# Nanobody design against archaeal A-type ATP synthase subunit F

The most distinctive feature of this site is an arginine on a target helix, flanked by an aspartate and by small and greasy residues. The target is subunit F of an archaeal A-type ATP synthase, and the binder is a nanobody of 125 residues. All structures and binding outcomes described here are computed; none has been measured.

Target sequence: MKICVIGDRDTVIGFALSGVKNRITPKDKKEAENALAKFMEDPGIGVIIITEKLAEMLRKEINTWKTRKSLYPVIVEIPDKKGVMEREDRIEKIIRRAVGVVPEELRG

Starting binder sequence: QVQLVESGGGSVQAGGSLRLSCAASGKSLSDYDLGWFRQAPGKEREGVAALVTKSGTTYYADSVKGRFTVSLDNAKNTVYLQMNSLKPEDTALYYCAALDPSVTRTTDGDSDWYWGQGTQVTVSA

This is the structural model for those sequences.
């Protein structure tokens, strides 16, 4: 199960260091919409992390996706580049919580 | 087409320090986001430090925070990793990497970074 991030450049580079390979810094709403749609439809992706300003731009789209009965992928909204990215322990916590209830030792 | 060459690796006793250098040619490093990664035998490559050159924001893995410092010297087109208070667990092949921020989307793998050849760091107890 893969994790992706849609966010500003500072945010996505912090996640890149943590091993997140599917990353995008959208230039406008259209690019953000396309990225969200592509990630939602990718069966390999279990978690979509999106920063709050982008999430607000896509509120309608996110709400529409949430009406589907699929449990995955989970959309996780995070604050824009403030404190969260400067505290890498929070990034790991967010990822760990998002990917599940499976015992930690089985996941590595 | 940026080309990266790491240097400064070697053997050091625990508690010691090393400074890794990554000199670039072809392109200015200030146009890229920069990272240091490492891979120990039998383990996956892991991120160590990153520098977002436009904003100056730095990131560090929890295991090295407070001990390692990433910096960029634009005049020498060289990114550094200062490694202090080294531990045996820091033993690894260290790579510098540059990411073109104009790439709006990445896919599986590390293919969207330009990588150096690596420099070995060995820390003995």
């Amino acid at each position: 199960m893969k994790i992706c991030v849609i966010g500003d450049r500072d945010t996505v580079i912090g996640f890149a260091l943590s091993g997140v390979k599917n990353r995008i810094t959208p230039k406008d709403k259209k690019e953000a919409e396309n990225a969200l749609a592509k990630f939602m439809e990718d069966p390999g992706i279990g978690v979509i992390i999106i920063t709050e300003k982008l999430a607000e731009m896509l509120r309608k789209e996110i709400n529409t996706w949430k009406t589907r009965k699929s449990l995955y992928p989970v959309i996780v909204e995070i604050p824009d580049k403030k404190g969260v990215m400067e505290r890498e322990d929070r990034i790991e916590k967010i990822i760990r919580r998002a990917v599940g209830v499976v015992p930690e030792e089985l996941r590595g | 087409q940026v080309q990266l060459v790491e240097s400064g690796g070697g053997s050091v006793q625990a508690g010691g320090s090393l400074r890794l250098s990554c000199a670039a040619s072809g392109k200015s490093l200030s146009d890229y986001d920069l990272g240091w990664f490492r891979q120990a035998p039998g383990k996956e490559r892991e991120g160590v430090a990153a520098l977002v050159t436009k904003s100056g924001t730095t990131y560090y893995a929890d295991s090295v925070k407070g001990r390692f410092t990433v910096s960029l010297d634009n005049a020498k087109n060289t990114v550094y990793l200062q490694m202090n208070s080294l531990k045996p667990e820091d033993t690894a092949l260290y790579y510098c990497a540059a990411l073109d921020p104009s790439v709006t989307r990445t896919t599986d793998g590390d293919s969207d970074w330009y990588w150096g050849q690596g420099t070995q760091v060995t820390v003995s107890a």

Numbering runs sequentially along each chain, not by an antibody scheme. The arginine is R9 of the target, and D10, I13, G14 and L17 follow it on the same helix. Nearby lie the basic residues K21 and R23, then I24, K38 and F39. In the starting model, binder D33 (CDR1) forms a salt bridge with R9, while V52, S55 and Y59 (CDR2) cover the helix around D10 and I13. In CDR3, T106 pairs backbone to backbone with R23, and D110 and D112 form salt bridges with K21 and R23.

1. The first round makes two substitutions, Y59F in CDR2 and R105F in CDR3. The complex between the target and the Y59F, R105F variant is predicted to bind more tightly than the starting design, so both are carried forward. Y59 bonds to the backbone of D10 and touches I13, G14 and M85; F59 gives up that bond and keeps D10 and G14. R105 only grazes R23, I24 and K38, whereas F105 lies against I24, K38 and F39. The D112 salt bridge with R23 drops out. An aromatic ring probably suits I24 and F39 better than a positive chain does beside K38, though the round can't divide the credit.

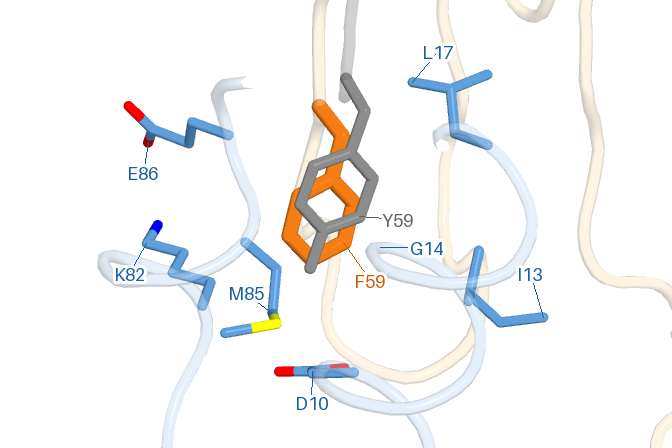
Y59F with target residues including D10, G14 and M85; the old side chain is gray, the new one orange and the target's residues blue. Here and below, any dashes link polar atoms that lie close in one sampled model; the text counts only contacts that most of the models share.

2. The next substitution is F105Y, in CDR3. F105Y in the binder, when compared with the best design so far, is predicted to produce equivalent binding, and F105 stays. Y105 still rests on I24 and K38 and adds a hydrogen bond to K38, but it loses contact with F39. A plausible reading is that the ring matters more than the hydroxyl, with the new polar contact offsetting the lost one.

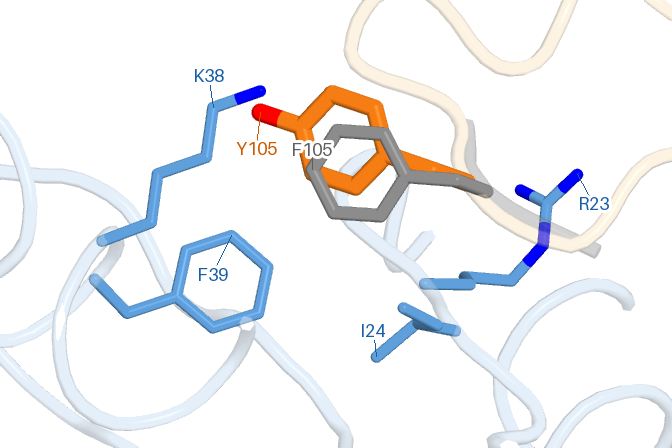
F105Y beside target residues I24, K38 and F39.

3. Two CDR3 substitutions come together here, T106S and D108G. Their likely effect is that predicted binding gets neither stronger nor weaker, and the best design so far is unchanged. S106 keeps the backbone pairing with R23 and adds side-chain hydrogen bonds to R23 and to the backbone of K21. D108 merely brushes K21, and so does G108. Neighboring G109 loses its backbone pairing with K21, while D112 regains its salt bridge with R23. Serine retains threonine's hydroxyl, which may be why the swap is tolerated.

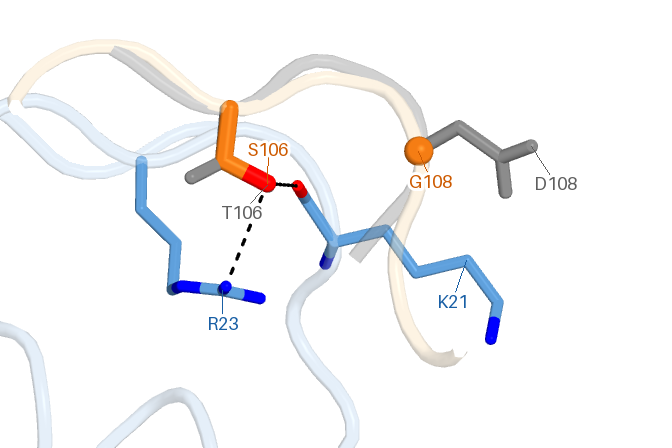
T106S and D108G near target residues K21 and R23.

4. This round tests T107R, again in CDR3. The predicted outcome of T107R for engagement of the target is an improvement, and R107 is carried forward. T107 scarcely meets K21 and N22. R107 hydrogen-bonds to N22, lies against F39 and forms a salt bridge with D42. Next to it, D108 now forms a salt bridge with K2 and backbone hydrogen bonds with K21 and N22. The simplest inference is reach: the longer side chain finds partners that threonine cannot.

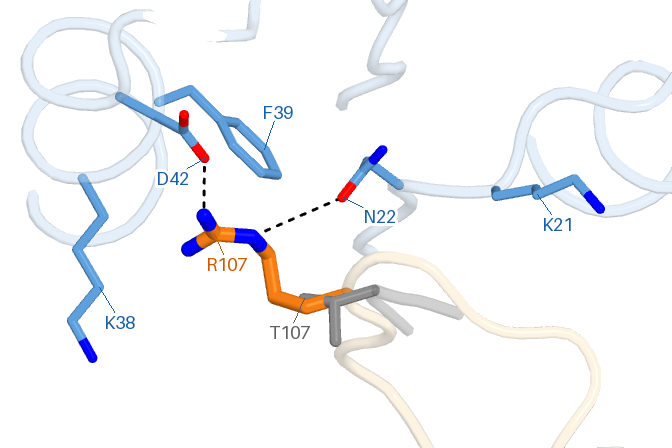
T107R with target residues N22, F39 and D42 among those drawn.

5. Position 105 returns with F105L. Adding F105L to the binder should make binding weaker, according to the prediction, so F105 is kept. The phenylalanine sits on I24 and F39; the leucine touches K38 instead. V52 and P101 gain contact with R9, but V103 loses its backbone hydrogen bond to R9, and D108 loses both its salt bridge with K2 and its backbone pairing with K21. Since this is a single substitution, the loss traces to it. Leucine is greasy too, but it is smaller and lacks the aromatic ring, which may be what this pocket misses.

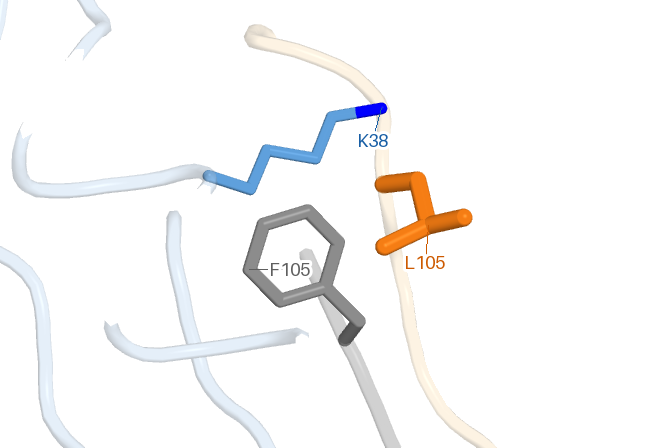
F105L near target residue K38, with the old binder laid onto the new pose.

6. Two acidic positions change at once: D33E in CDR1 and D110L in CDR3. It is this pair that is being evaluated, and the resulting binder is predicted to be a far looser binder of the target than the best design so far. Neither substitution is kept. E33 preserves both the salt bridge with R9 and the contact with I13. L110 has no steady target contact, where D110 had a salt bridge with K21. V103 loses its bond to R9, and R107 loses N22 and F39. Removing the negative charge opposite K21 is a likely contributor, but the longer acid at 33 isn't cleared.

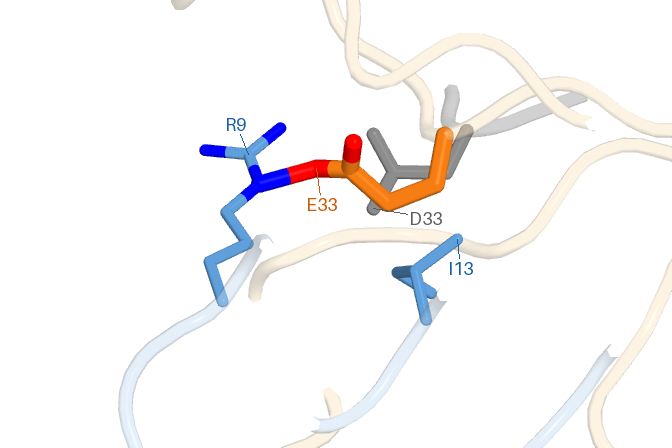
D33E facing target residues R9 and I13.

7. S55M in CDR2 is paired with D112S in CDR3. The complex between the target and the S55M, D112S variant is predicted to bind less tightly than the best design so far, which stands. S55 hydrogen-bonds to D10; M55 can only lie against it. D112 forms a salt bridge with R23, and S112 hardly reaches that residue. Both changes exchange a polar or charged match for something weaker, a reasonable explanation that still leaves their shares unknown.

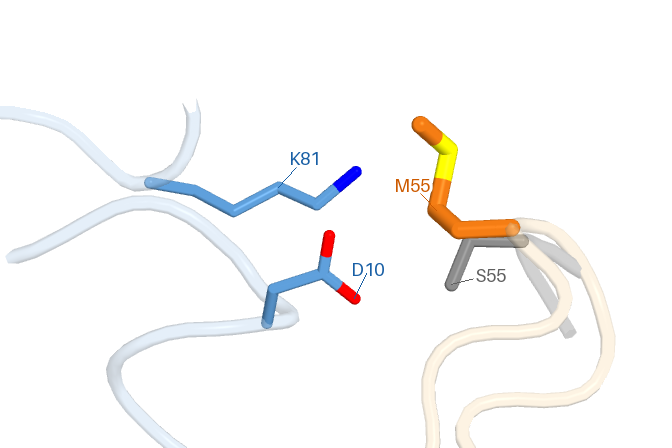
S55M with target residues D10 and K81.

8. Next come T106W and W113E, both in CDR3. T106W with W113E, when compared with the best design so far, is predicted to produce far looser binding, and both are dropped. Locally the contacts look good: W106 keeps the backbone pairing and contact with R23 and adds I13, while E113 gains a salt bridge with R23 where W113 only skimmed A16 and R23. Elsewhere, V103 loses its bond to R9, and R107 loses N22 and F39. Tryptophan's bulk may disturb the loop, but the contacts don't fully explain so large a drop.

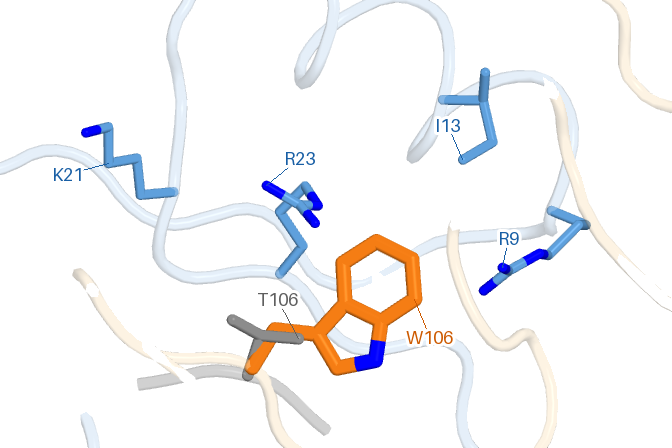
T106W among target residues R9, I13, K21 and R23.

9. P101Q and R107L, also in CDR3, are tried together. Their likely effect is that predicted binding gets stronger, and both are carried forward. Q101 does no more than P101 did, just grazing R9. L107 keeps the contact with F39 but gives up the hydrogen bond to N22 and the salt bridge with D42. V52 also loses D10. A nonpolar side chain may simply suit F39, yet the contacts lost outnumber those gained, so the model's contacts do not really account for the improvement.

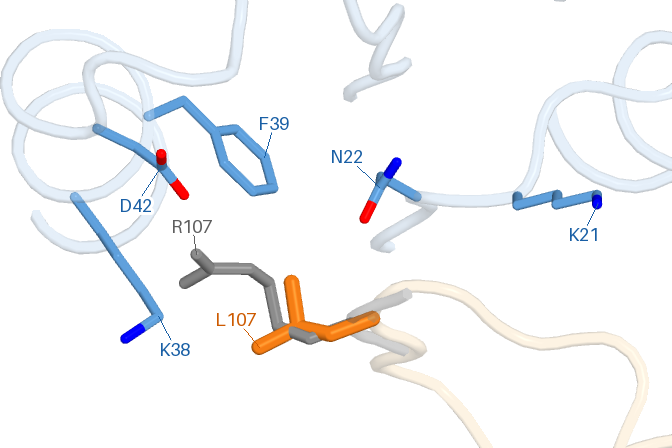
R107L near target residues N22, F39 and D42.

10. F105R and L107Q now change two neighbors in CDR3. The predicted outcome of F105R with L107Q for engagement of the target is a loss, and the best design so far remains. R105 still touches I24 but brings a positive charge close to K38. Q107 makes only marginal contact with K21, N22 and K38, and neither residue now covers F39. D108 loses its backbone bonds to K21 and N22, and D112 its salt bridge with R23. Like charges at K38 offer a sensible partial reason, although the two substitutions cannot be separated.

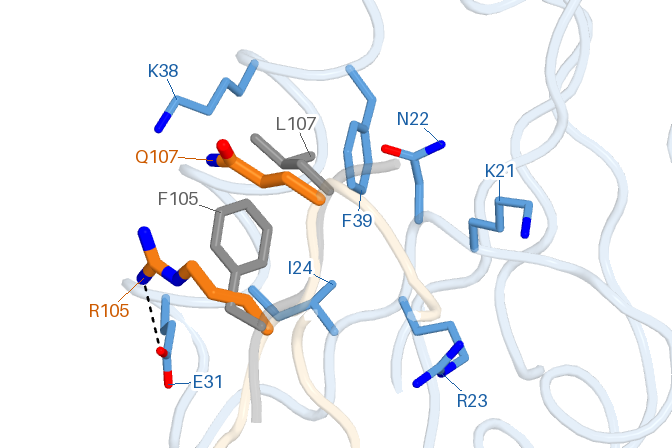
F105R and L107Q with target residues I24, K38 and F39 among those drawn.

11. Q101R is a single substitution in CDR3. Adding Q101R to the binder should make binding no different, by prediction, and Q101 stays. Both side chains just skirt R9, and the one other change is that V52 regains contact with D10. With so little contact at stake, a neutral result is unsurprising, even with a positive residue placed near an arginine.

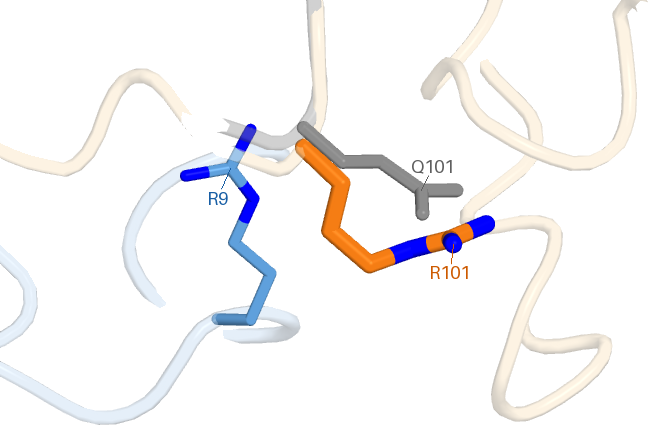
Q101R beside target residue R9.

12. F59Y in CDR2 is combined with D108Q in CDR3. It is this pair that is being evaluated, and the resulting binder is predicted to be a looser binder of the target than the best design so far. It goes no further. Y59 recovers the hydrogen bond to the backbone of D10 and adds contact with E86. Q108 keeps its backbone pairing with K21 but loses the salt bridge with K2 and the backbone bond to N22. F105 also comes away from F39. Glutamine has no negative charge to offer K2, which may underlie the loss.

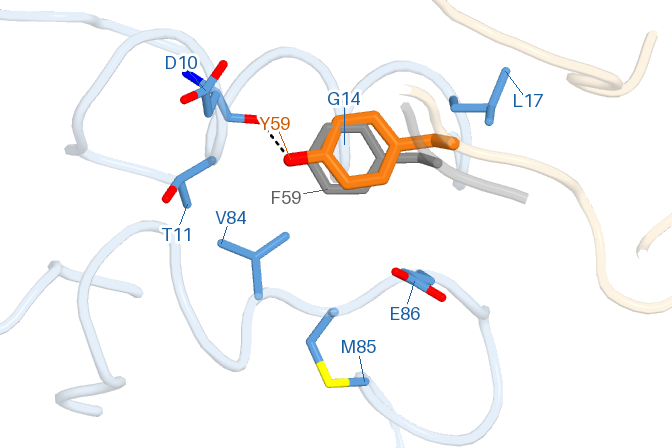
F59Y with target residues including D10, G14 and E86.

13. F59L (CDR2) and G109R (CDR3) come next. The complex between the target and the F59L, G109R variant is predicted to bind less tightly than the best design so far, and neither is retained. F59 rests on D10 and G14; L59 shifts to I13, G83 and V84. G109 pairs backbone to backbone with K21, but R109 barely meets it. D110 and D112 lose their salt bridges with K21 and R23, despite a new one between D62 and R87. Arginine beside K21 brings like charges together, a possible cause, with the leucine's part unresolved.

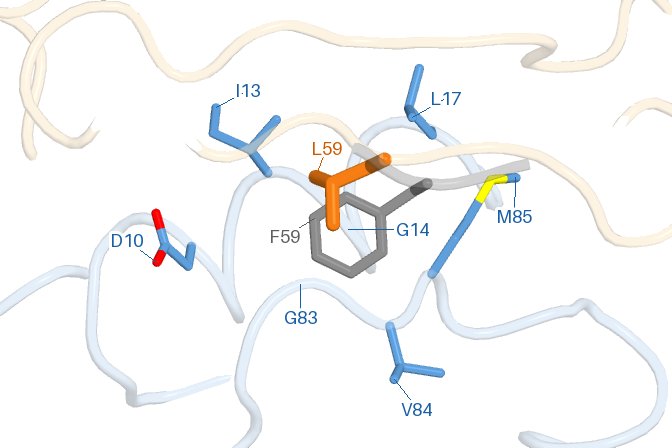
F59L with target residues including D10, I13 and V84.

14. Here D33K in CDR1 joins G109D in CDR3. D33K with G109D, when compared with the best design so far, is predicted to produce far looser binding, so D33 and G109 remain. D33 held a salt bridge with R9 and touched I13, and G109 paired with K21. For the variant, the model settles on no reliable placement, so no new contacts can be read. Lysine would face R9 with the same charge, a probable but unisolated reason.

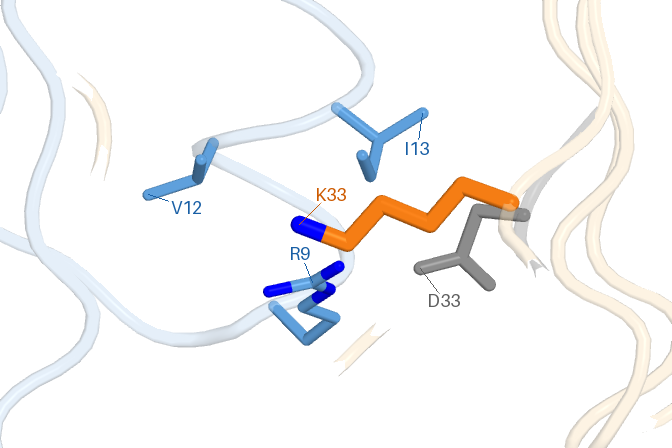
D33K near target residues R9, V12 and I13, with the variant laid onto the earlier design's pose.

15. T104E and T106Y alter two more CDR3 positions. Their likely effect is that predicted binding gets weaker, and both threonines stay. T104 pairs through its backbone with T25; E104 loses that, touches K27 and comes close to E31. Y106 keeps its backbone pairing and contact with R23 and gains a hydrogen bond to R9, while D108 loses its pairing with K21. Repulsion between E104 and E31 could contribute, though Y106 might also cost something.

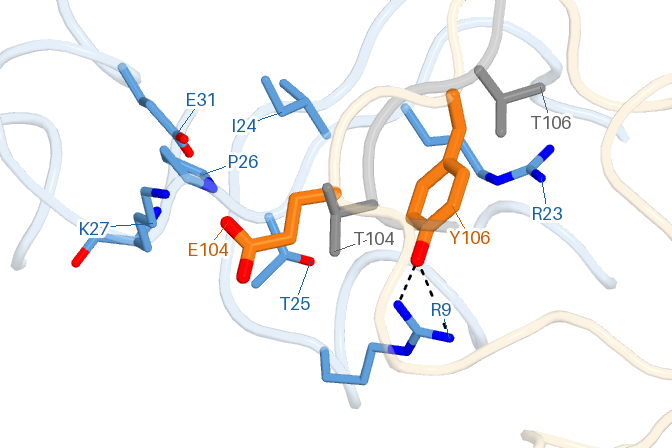
T104E and T106Y among target residues R9, R23, T25, K27 and E31.

16. F59Y and F105Y put tyrosine at both aromatic positions. The predicted outcome of F59Y with F105Y for engagement of the target is no change, and the phenylalanines are kept. Y59 adds a hydrogen bond to the backbone of D10 while holding D10 and G14. Y105 stays on I24 and K38 but leaves F39. V52 gains D10. Small gains and losses may cancel, since both substitutions preserve the aromatic ring.

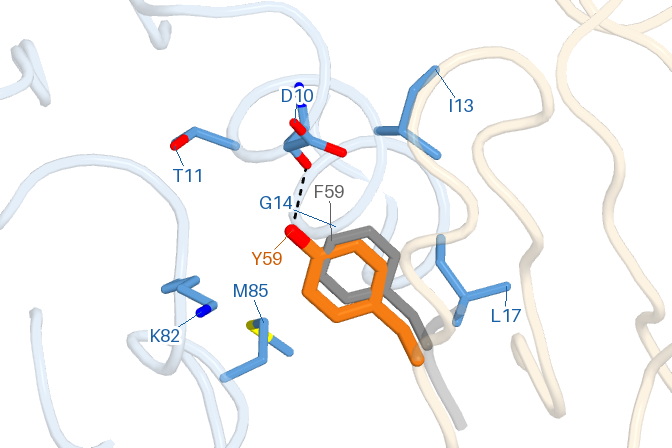
F59Y with target residues including D10, I13 and G14.

17. G109R is now tested alone in CDR3. Adding G109R to the binder should make binding weaker, by prediction, so G109 stays. The backbone pairing with K21 disappears, leaving R109 only a glancing contact, and D110 loses its salt bridge with the same lysine. New contacts from V52 to D10 and F59 to M85 do not compensate. A positive side chain beside K21 is a likely culprit, and this result isolates G109R as harmful in the model.

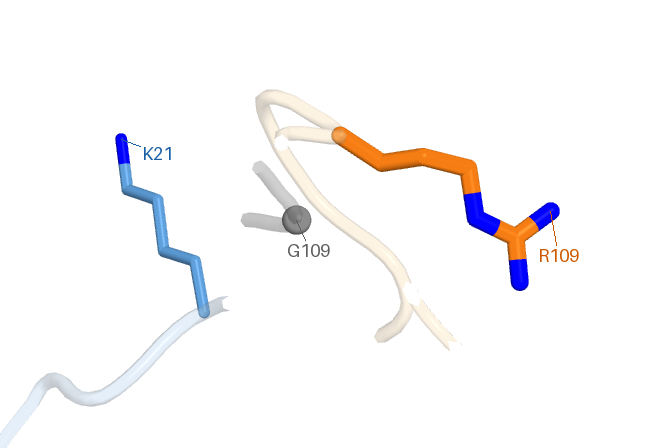
G109R beside target residue K21.

The overall best is the design from round 9, which carries Y59F, R105F, P101Q and leucine at 107. It is predicted to bind far better than the starting design.

Best binder sequence: QVQLVESGGGSVQAGGSLRLSCAASGKSLSDYDLGWFRQAPGKEREGVAALVTKSGTTFYADSVKGRFTVSLDNAKNTVYLQMNSLKPEDTALYYCAALDQSVTFTLDGDSDWYWGQGTQVTVSA

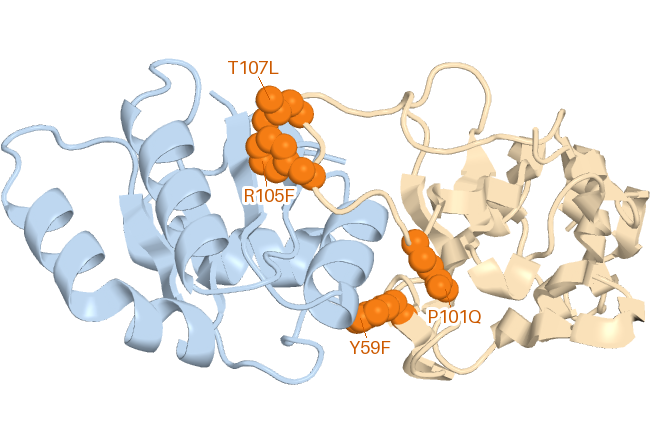
The whole complex, with the target pale blue, the binder pale orange and the side chains that differ from the start shown as orange spheres.

What this target wants, as far as the predictions favor anything, is a binder with negative charge facing its basic residues and an aromatic ring over its greasy patch. Position 105 is the clearest case: phenylalanine and tyrosine perform alike, leucine alone is worse, and arginine appears only in a losing pair. At 59, either aromatic seems acceptable, while leucine was tested only alongside the harmful G109R. Position 107 favors a side chain that reaches F39; arginine improves on threonine, and leucine arrives in a further improvement shared with P101Q. Position 101 itself tolerates glutamine or arginine.

Aspartates at 33, 110 and 112 match R9, K21 and R23, and every variant that alters them is predicted to be worse, though always with a second substitution present. D108 looks useful once it engages K2, with the same caveat. S55 is best left able to hydrogen-bond to D10. G109 should stay small, T106 is safer without a bulky ring, and T104 without an acid near E31. Above all, the predictions advise against adding positive charge beside K21 or K38, and against judging a substitution by its own new contacts while the rest of the loop loses its hold.